Designing a minibinder against POP5

The target is POP5 from Taphrinales, a protein subunit of the RNA-processing enzymes ribonuclease P and MRP. The site considered here spans helices, strands and neighbouring loops.

Target sequence: MVRLKNRYILFEVLHPSTEVLSISQRQLVDMLRDEVALNFGKHGSGLLASSLHLKYYSSMTGRGILQADRAHYRLAWAALTYLKLPGQHRVSNEAIGPVIKVLGISGTIRKAEERLISVDQHQLFIQG

Starting binder, 83 residues: QEEEEEEEIEAEMRFFNLLTEFLLKGKFDEKKFRKAAKAFAKRYKPSEVKELYKLFAKKSKDLPDLRRFLKEFFAELAEELSQ

None of these binders has been made or assayed; every structure and outcome is computed. The starting design has no reliably modelled position on the target. It is the first parent sequence, and each mutant is built from and compared with the best design so far.

1. Does tyrosine in place of Glu12 improve binding to the target? Yes, an improvement is predicted. The binder now settles into a pose, with Tyr12 of its first helix against target Arg74 and Trp77. An aromatic ring probably suits the broad, flat groups of those side chains. This mutant becomes the parent sequence.

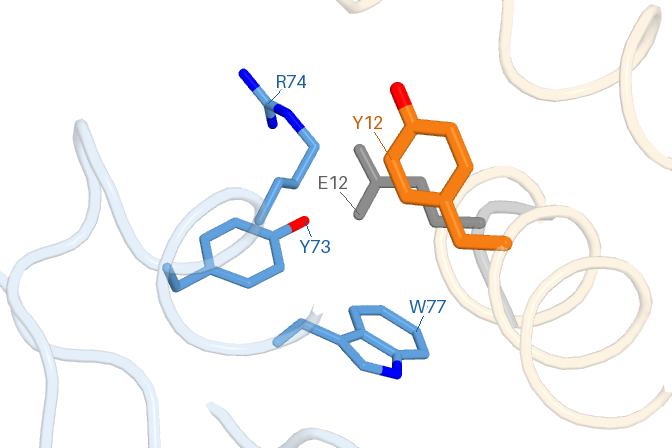
Tyrosine in place of Glu12 near target Tyr73, Arg74 and Trp77, with the old side chain gray, the new one orange and target residues blue. Dashes in these pictures mark polar contacts in a single prediction; the text counts only contacts that most of the models share.

2. Do valine in place of Leu19 and phenylalanine in place of Leu55 weaken or strengthen binding? They strengthen predicted binding, and both carry forward. Val19 keeps leucine's contact with target Tyr82 but gives up Thr81. On the third helix, Phe55 adds target Phe40 and Ala79 to the Asn39, Ala78 and Tyr82 that leucine reached. The ring may fill this largely nonpolar patch better, though neither replacement is tested alone.

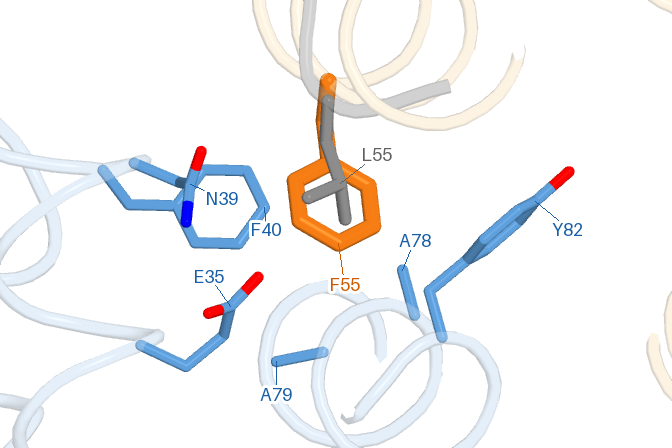
Phenylalanine in place of Leu55 among target Asn39, Phe40, Ala78, Ala79 and Tyr82.

3. Do valine in place of Phe22 and histidine in place of Phe56 favour or disfavour binding? They strongly disfavour it in the prediction, and no dependable pose remains. In the parent sequence, the Phe22 backbone hydrogen-bonds to target Arg90, while Phe56 lies against target Ala78 and Tyr82. Losing either large hydrophobic ring could undermine the interface or the binder's own core.

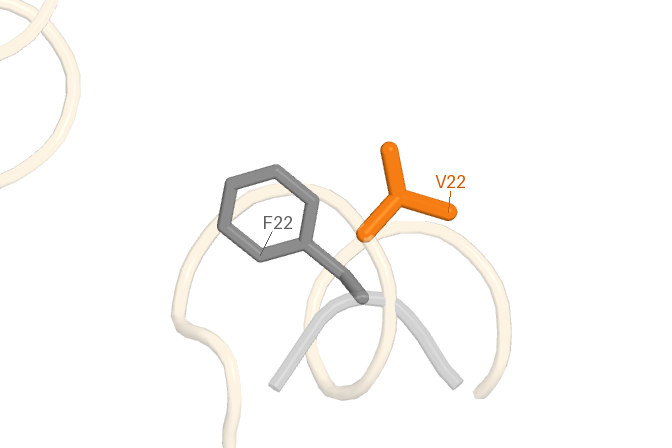
Valine in place of Phe22, overlaid on the parent pose, with no target residue near enough to draw.

4. Would valine in place of Ile9, leucine in place of Thr20 and tryptophan in place of Leu23 raise or lower binding? Neither; predicted binding stays about level, and the parent sequence stands. Position 9 still touches target Ile105. Position 20 moves from target Lys101 to Thr81 and Tyr82, while position 23 leaves Tyr82 for Gln88 and Ala95. Binder Leu24 loses target Pro16, so gains and losses may cancel.

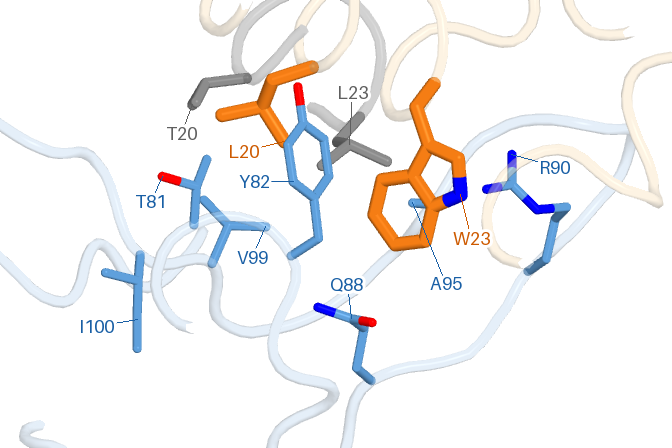
Tryptophan in place of Leu23 and leucine in place of Thr20, near target Thr81, Tyr82, Gln88, Arg90 and Ala95.

5. Is valine in place of Leu52 an improvement? No, a large regression is predicted, and the pose becomes uncertain. Leu52, on the third helix, rests against target Leu75. Valine is shorter and less comfortable in a helix, so it may disturb the binder's own packing as well as that contact.

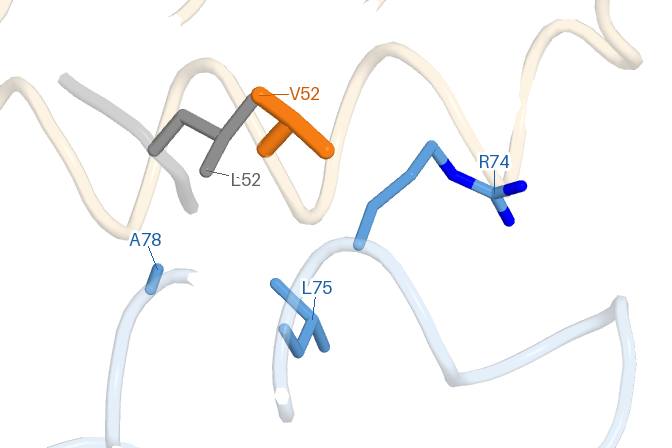
Valine in place of Leu52 near target Arg74, Leu75 and Ala78.

6. Do lysine in place of Leu23, methionine in place of Lys59 and alanine in place of Ser60 weaken or strengthen binding? They strengthen it in the model, and all three join the parent sequence. Lys23 gives up leucine's contact with target Tyr82, but hydrogen-bonds to the backbone of Thr81 and Leu83 and lies along Val99. Backbone carbonyls near a helix end are natural partners for lysine's positive tip. Met59 trades a salt bridge with target Glu35 for contact with Asn39, Phe40, Ala78 and Ala79, keeping Tyr82. Ala60 touches Tyr82 where serine made a hydrogen bond. The credit cannot be divided. Binder Leu52 also leaves target Leu75, which Phe55 now reaches, so Leu52 may matter mainly to the fold.

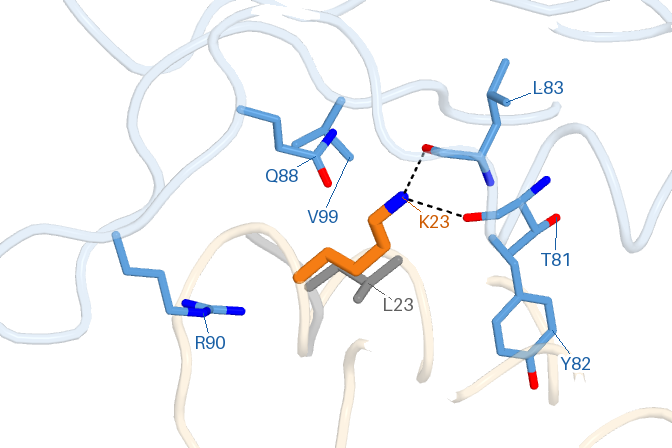
Lysine in place of Leu23 near target Thr81, Tyr82, Leu83, Arg90 and Val99.

7. Does asparagine in place of Leu63 favour or disfavour binding? It does neither in the prediction, and is not kept. Leu63, in a loop, touches target Tyr82, whereas asparagine finds no lasting partner. That loop contact appears dispensable here.

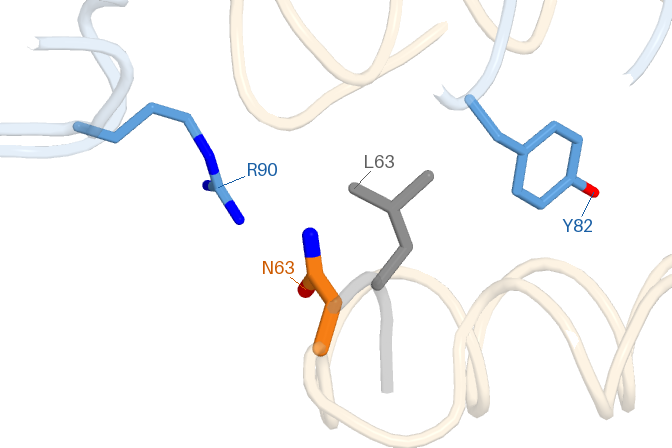
Asparagine in place of Leu63 near target Tyr82 and Arg90.

8. Would valine in place of Thr20 be expected to raise or lower binding? Raise it, most likely. Val20 keeps threonine's contact with target Lys101 and adds Val99. The two side chains have nearly the same shape, but valine has a methyl where threonine has a hydroxyl, which probably suits this nonpolar stretch of strand. This mutant becomes the parent sequence.

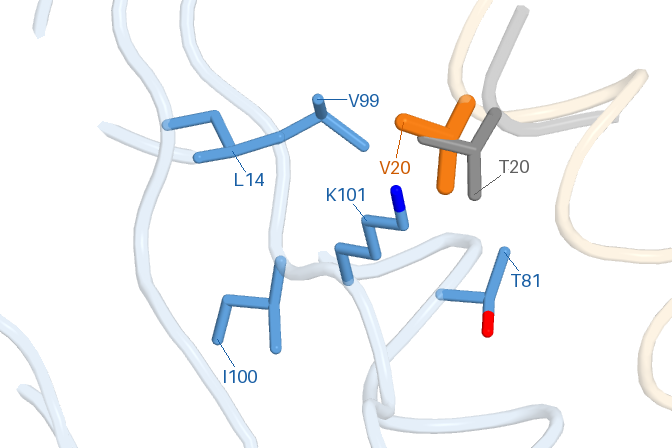
Valine in place of Thr20 near target Leu14, Thr81, Val99, Ile100 and Lys101.

9. Do serine in place of Glu2, methionine in place of Phe22 and isoleucine in place of Ala60 improve binding? No; predicted binding is neither better nor worse, so none is kept. Position 2 makes no lasting target contact either way. Met22 meets target Glu94 as phenylalanine does, and Ile60 stays against target Tyr82. In this combination, at least, position 22 can do without a ring.

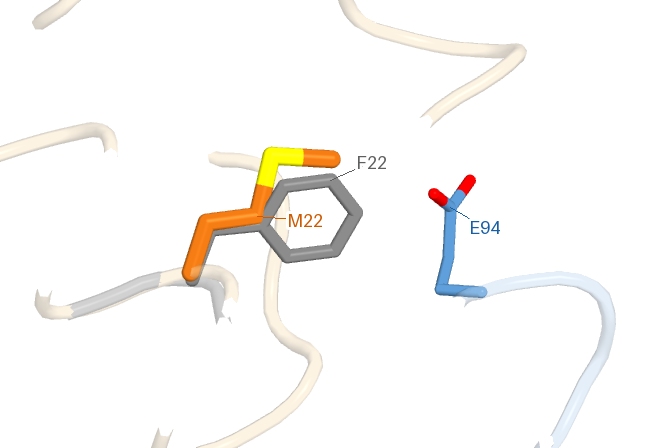
Methionine in place of Phe22 beside target Glu94.

10. Does glutamate in place of Met59 weaken or strengthen binding? It weakens predicted binding sharply. Methionine sits among target Asn39, Ala78, Ala79 and Tyr82, while glutamate holds none of them, and binder Ala60 loses Tyr82 too. The earlier lysine could pair its charge with target Glu35; a negative charge would probably be repelled there and costly to bury.

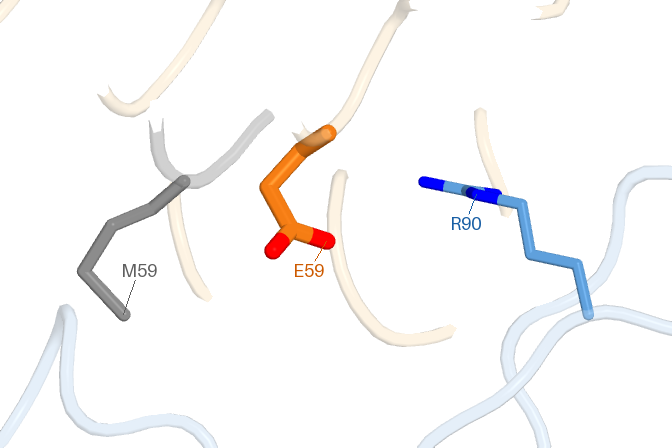
Glutamate in place of Met59, with the parent overlaid on the mutant's pose and target Arg90 drawn.

11. Does valine in place of Phe16 favour or disfavour binding? It heavily disfavours modelled binding, leaving the binder without a trustworthy pose. Phe16, on the first helix, spans target Trp77, Ala78 and Thr81. Valine is probably too small to cover that surface.

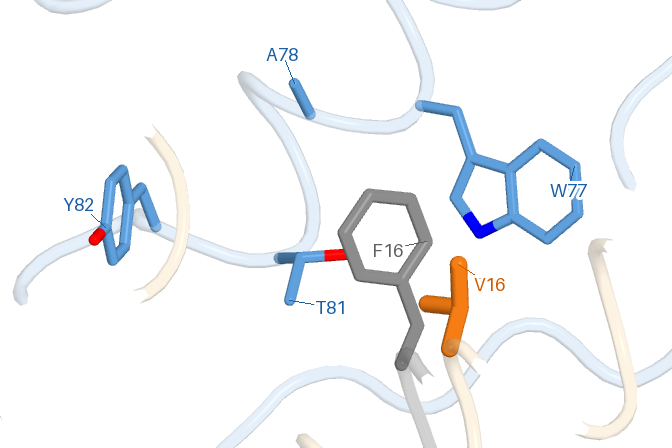
Valine in place of Phe16 near target Trp77, Ala78, Thr81 and Tyr82.

12. Would glutamate in place of Tyr12, with asparagine in place of Leu63, be expected to raise or lower binding? Lower it, and by a lot. Glu12 still touches target Arg74 and Trp77, and adds a salt bridge to Arg74 and a hydrogen bond to Tyr73. But the pose shifts, binder Glu8 loses its own salt bridge to Arg74, and Asn63 lets go of target Tyr82. Since Asn63 alone changes little in mutant 7, the missing ring is the likelier cause.

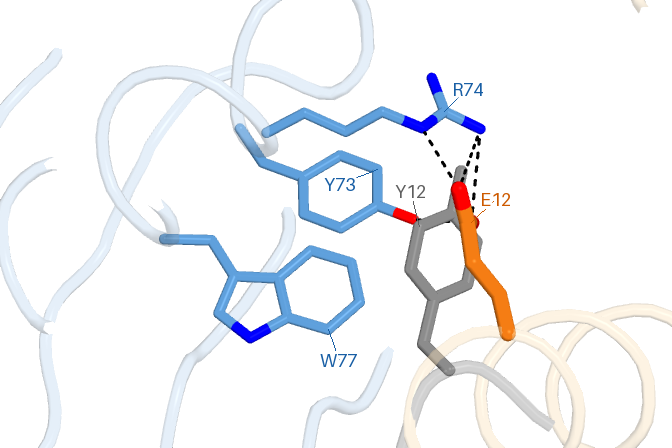
Glutamate in place of Tyr12 near target Tyr73, Arg74 and Trp77, with the parent overlaid on the mutant's pose.

13. Does methionine in place of Leu24 represent an improvement? No; computed binding is about the same, and leucine stays. Both side chains, on the first helix, touch target Leu14, His15, Pro16 and Val99. This patch seems to accept either medium-sized hydrophobic residue.

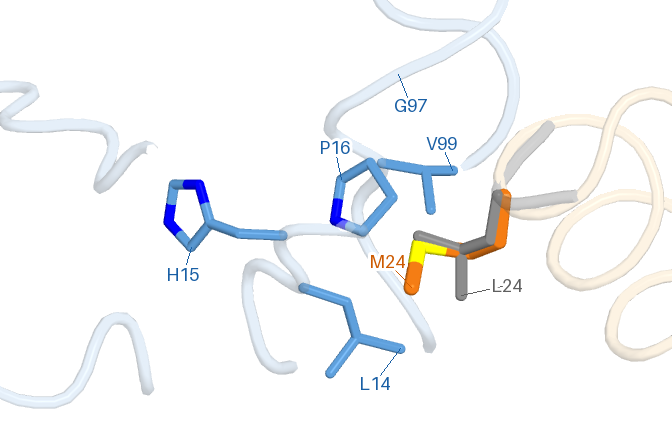
Methionine in place of Leu24 near target Leu14, His15, Pro16 and Val99.

14. Does isoleucine in place of Met13 weaken or strengthen binding? It weakens it greatly, by prediction. Both residues touch target Trp77, though elsewhere binder Glu8 loses some contact with target Arg74, and Met59 parts from target Ala79. These small changes hardly explain the drop. Perhaps a branched side chain fits beside the tryptophan less well than flexible methionine.

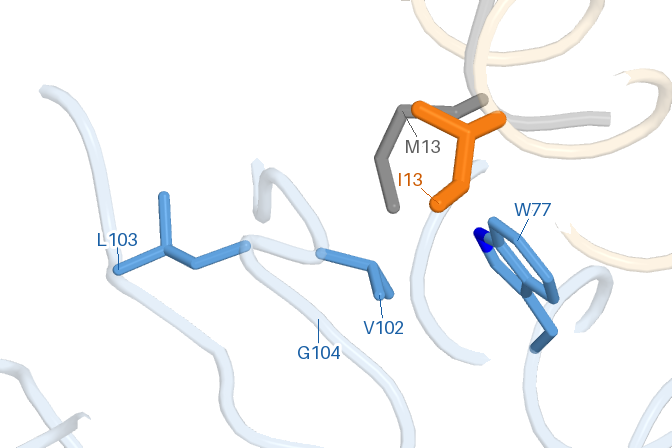
Isoleucine in place of Met13 near target Trp77, Val102, Leu103 and Gly104.

15. Do glutamate in place of Tyr12 and histidine in place of Met13 favour or disfavour binding? They strongly disfavour predicted binding, and the binder sits differently. Glu12 again bonds to target Tyr73 and Arg74 but now loses Trp77. His13 keeps Trp77 and adds target Gly104 and Ile105. The added contacts do not rescue the mutant, and histidine's own effect cannot be separated from glutamate's.

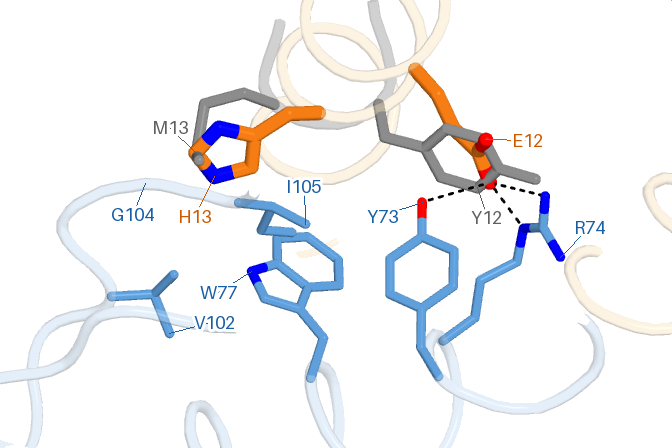
Glutamate in place of Tyr12 and histidine in place of Met13 near target Tyr73, Arg74, Trp77 and Ile105, with the parent overlaid on the mutant's pose.

16. Would valine in place of Ala60 be expected to raise or lower binding? Lower it, most likely. Both residues touch target Tyr82, but binder Met59 loses target Ala79, and Glu5 its hydrogen bond to target Tyr73. Simple crowding is a doubtful explanation, because the larger isoleucine is tolerated in mutant 9, albeit with other replacements. The cause remains unclear.

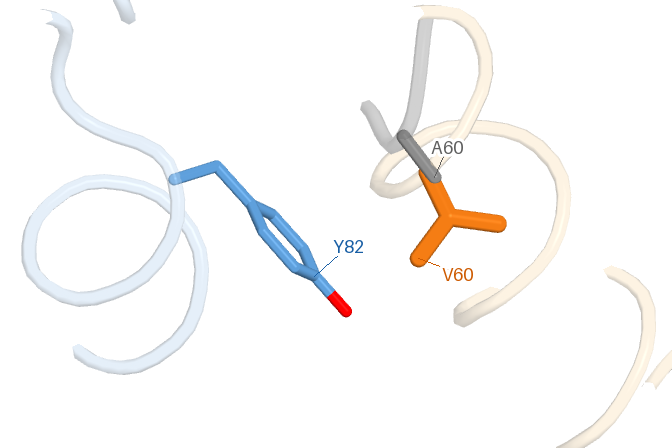
Valine in place of Ala60 beside target Tyr82.

17. Do asparagine in place of Lys23, leucine in place of Lys61 and valine in place of Leu63 improve binding? No, the model shows a severe regression and cannot place the binder with confidence. In the parent sequence, Lys61 only grazes target Glu35, Leu38 and Asn39, and Leu63 touches Tyr82. Asparagine may be too short for Lys23's hydrogen bonds to the backbone of target Thr81 and Leu83, but no replacement here is isolated.

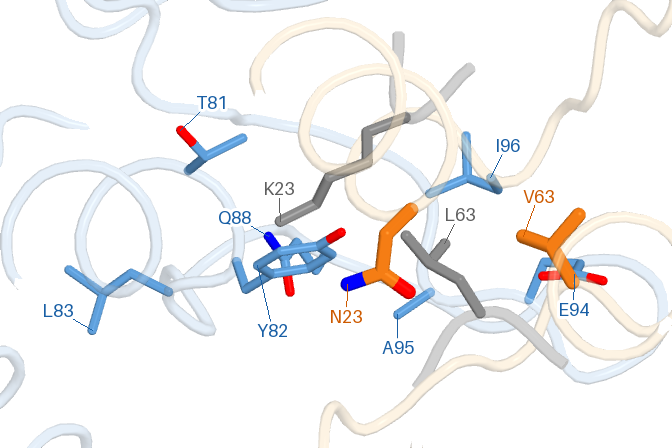
Asparagine in place of Lys23 and valine in place of Leu63, overlaid on the parent pose near target Thr81, Tyr82, Leu83 and Glu94.

18. Does valine in place of Asp62 weaken or strengthen binding? It weakens predicted binding. Asp62, in a loop, forms a salt bridge with target Arg90 and a backbone hydrogen bond with Ala95. Valine loses both and merely brushes target Leu38. Binder Asp65 takes up a salt bridge with Arg90, apparently without making up the loss.

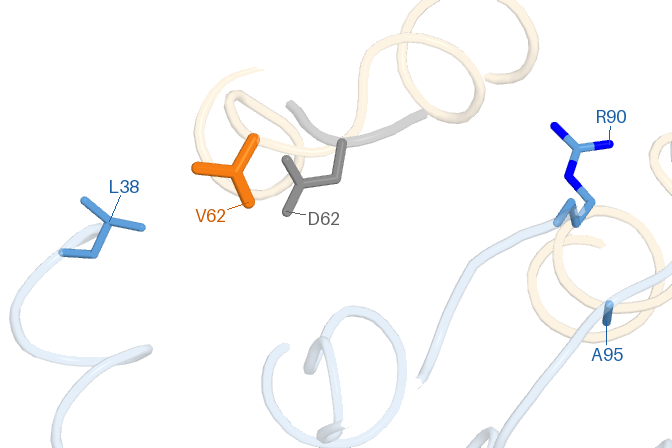
Valine in place of Asp62 near target Leu38, Arg90 and Ala95.

The best design overall is mutant 8, with a confidently modelled interface and far better predicted binding than the start. It carries Tyr12, Val19, Val20, Lys23, Phe55, Met59 and Ala60.

Final sequence: QEEEEEEEIEAYMRFFNLVVEFKLKGKFDEKKFRKAAKAFAKRYKPSEVKELYKFFAKMAKDLPDLRRFLKEFFAELAEELSQ

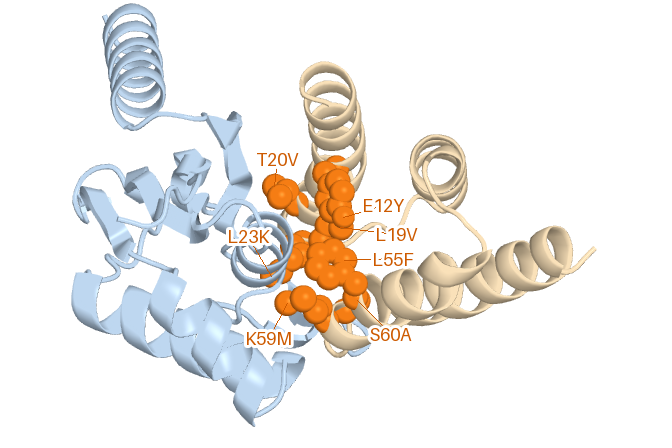
The final complex, with the target pale blue, the binder pale orange and side chains that differ from the start as orange spheres.

What, then, does this target want? The predictions favour a largely hydrophobic face against the target helix running from Tyr73 to Tyr82. The binder's first helix supplies aromatic rings at 12 and 16 and methionine at 13, all around target Trp77. Valine at 20 and leucine or methionine at 24 meet target Val99. On the third helix, the favoured combination is phenylalanine at 55, methionine at 59 and alanine at 60, covering target Leu75, Ala78, Ala79 and Tyr82, with leucine retained at 52.

Around that face, the modelled interface uses lysine at 23 to reach the target backbone and aspartate at 62 to pair with target Arg90. Glu5 and Glu8 also meet target arginines, though neither is varied. The predictions argue against glutamate at 12 or 59, isoleucine at 13, and valine at 16, 52, 60 or 62. In particular, they discourage giving up an aromatic contact just to gain a salt bridge.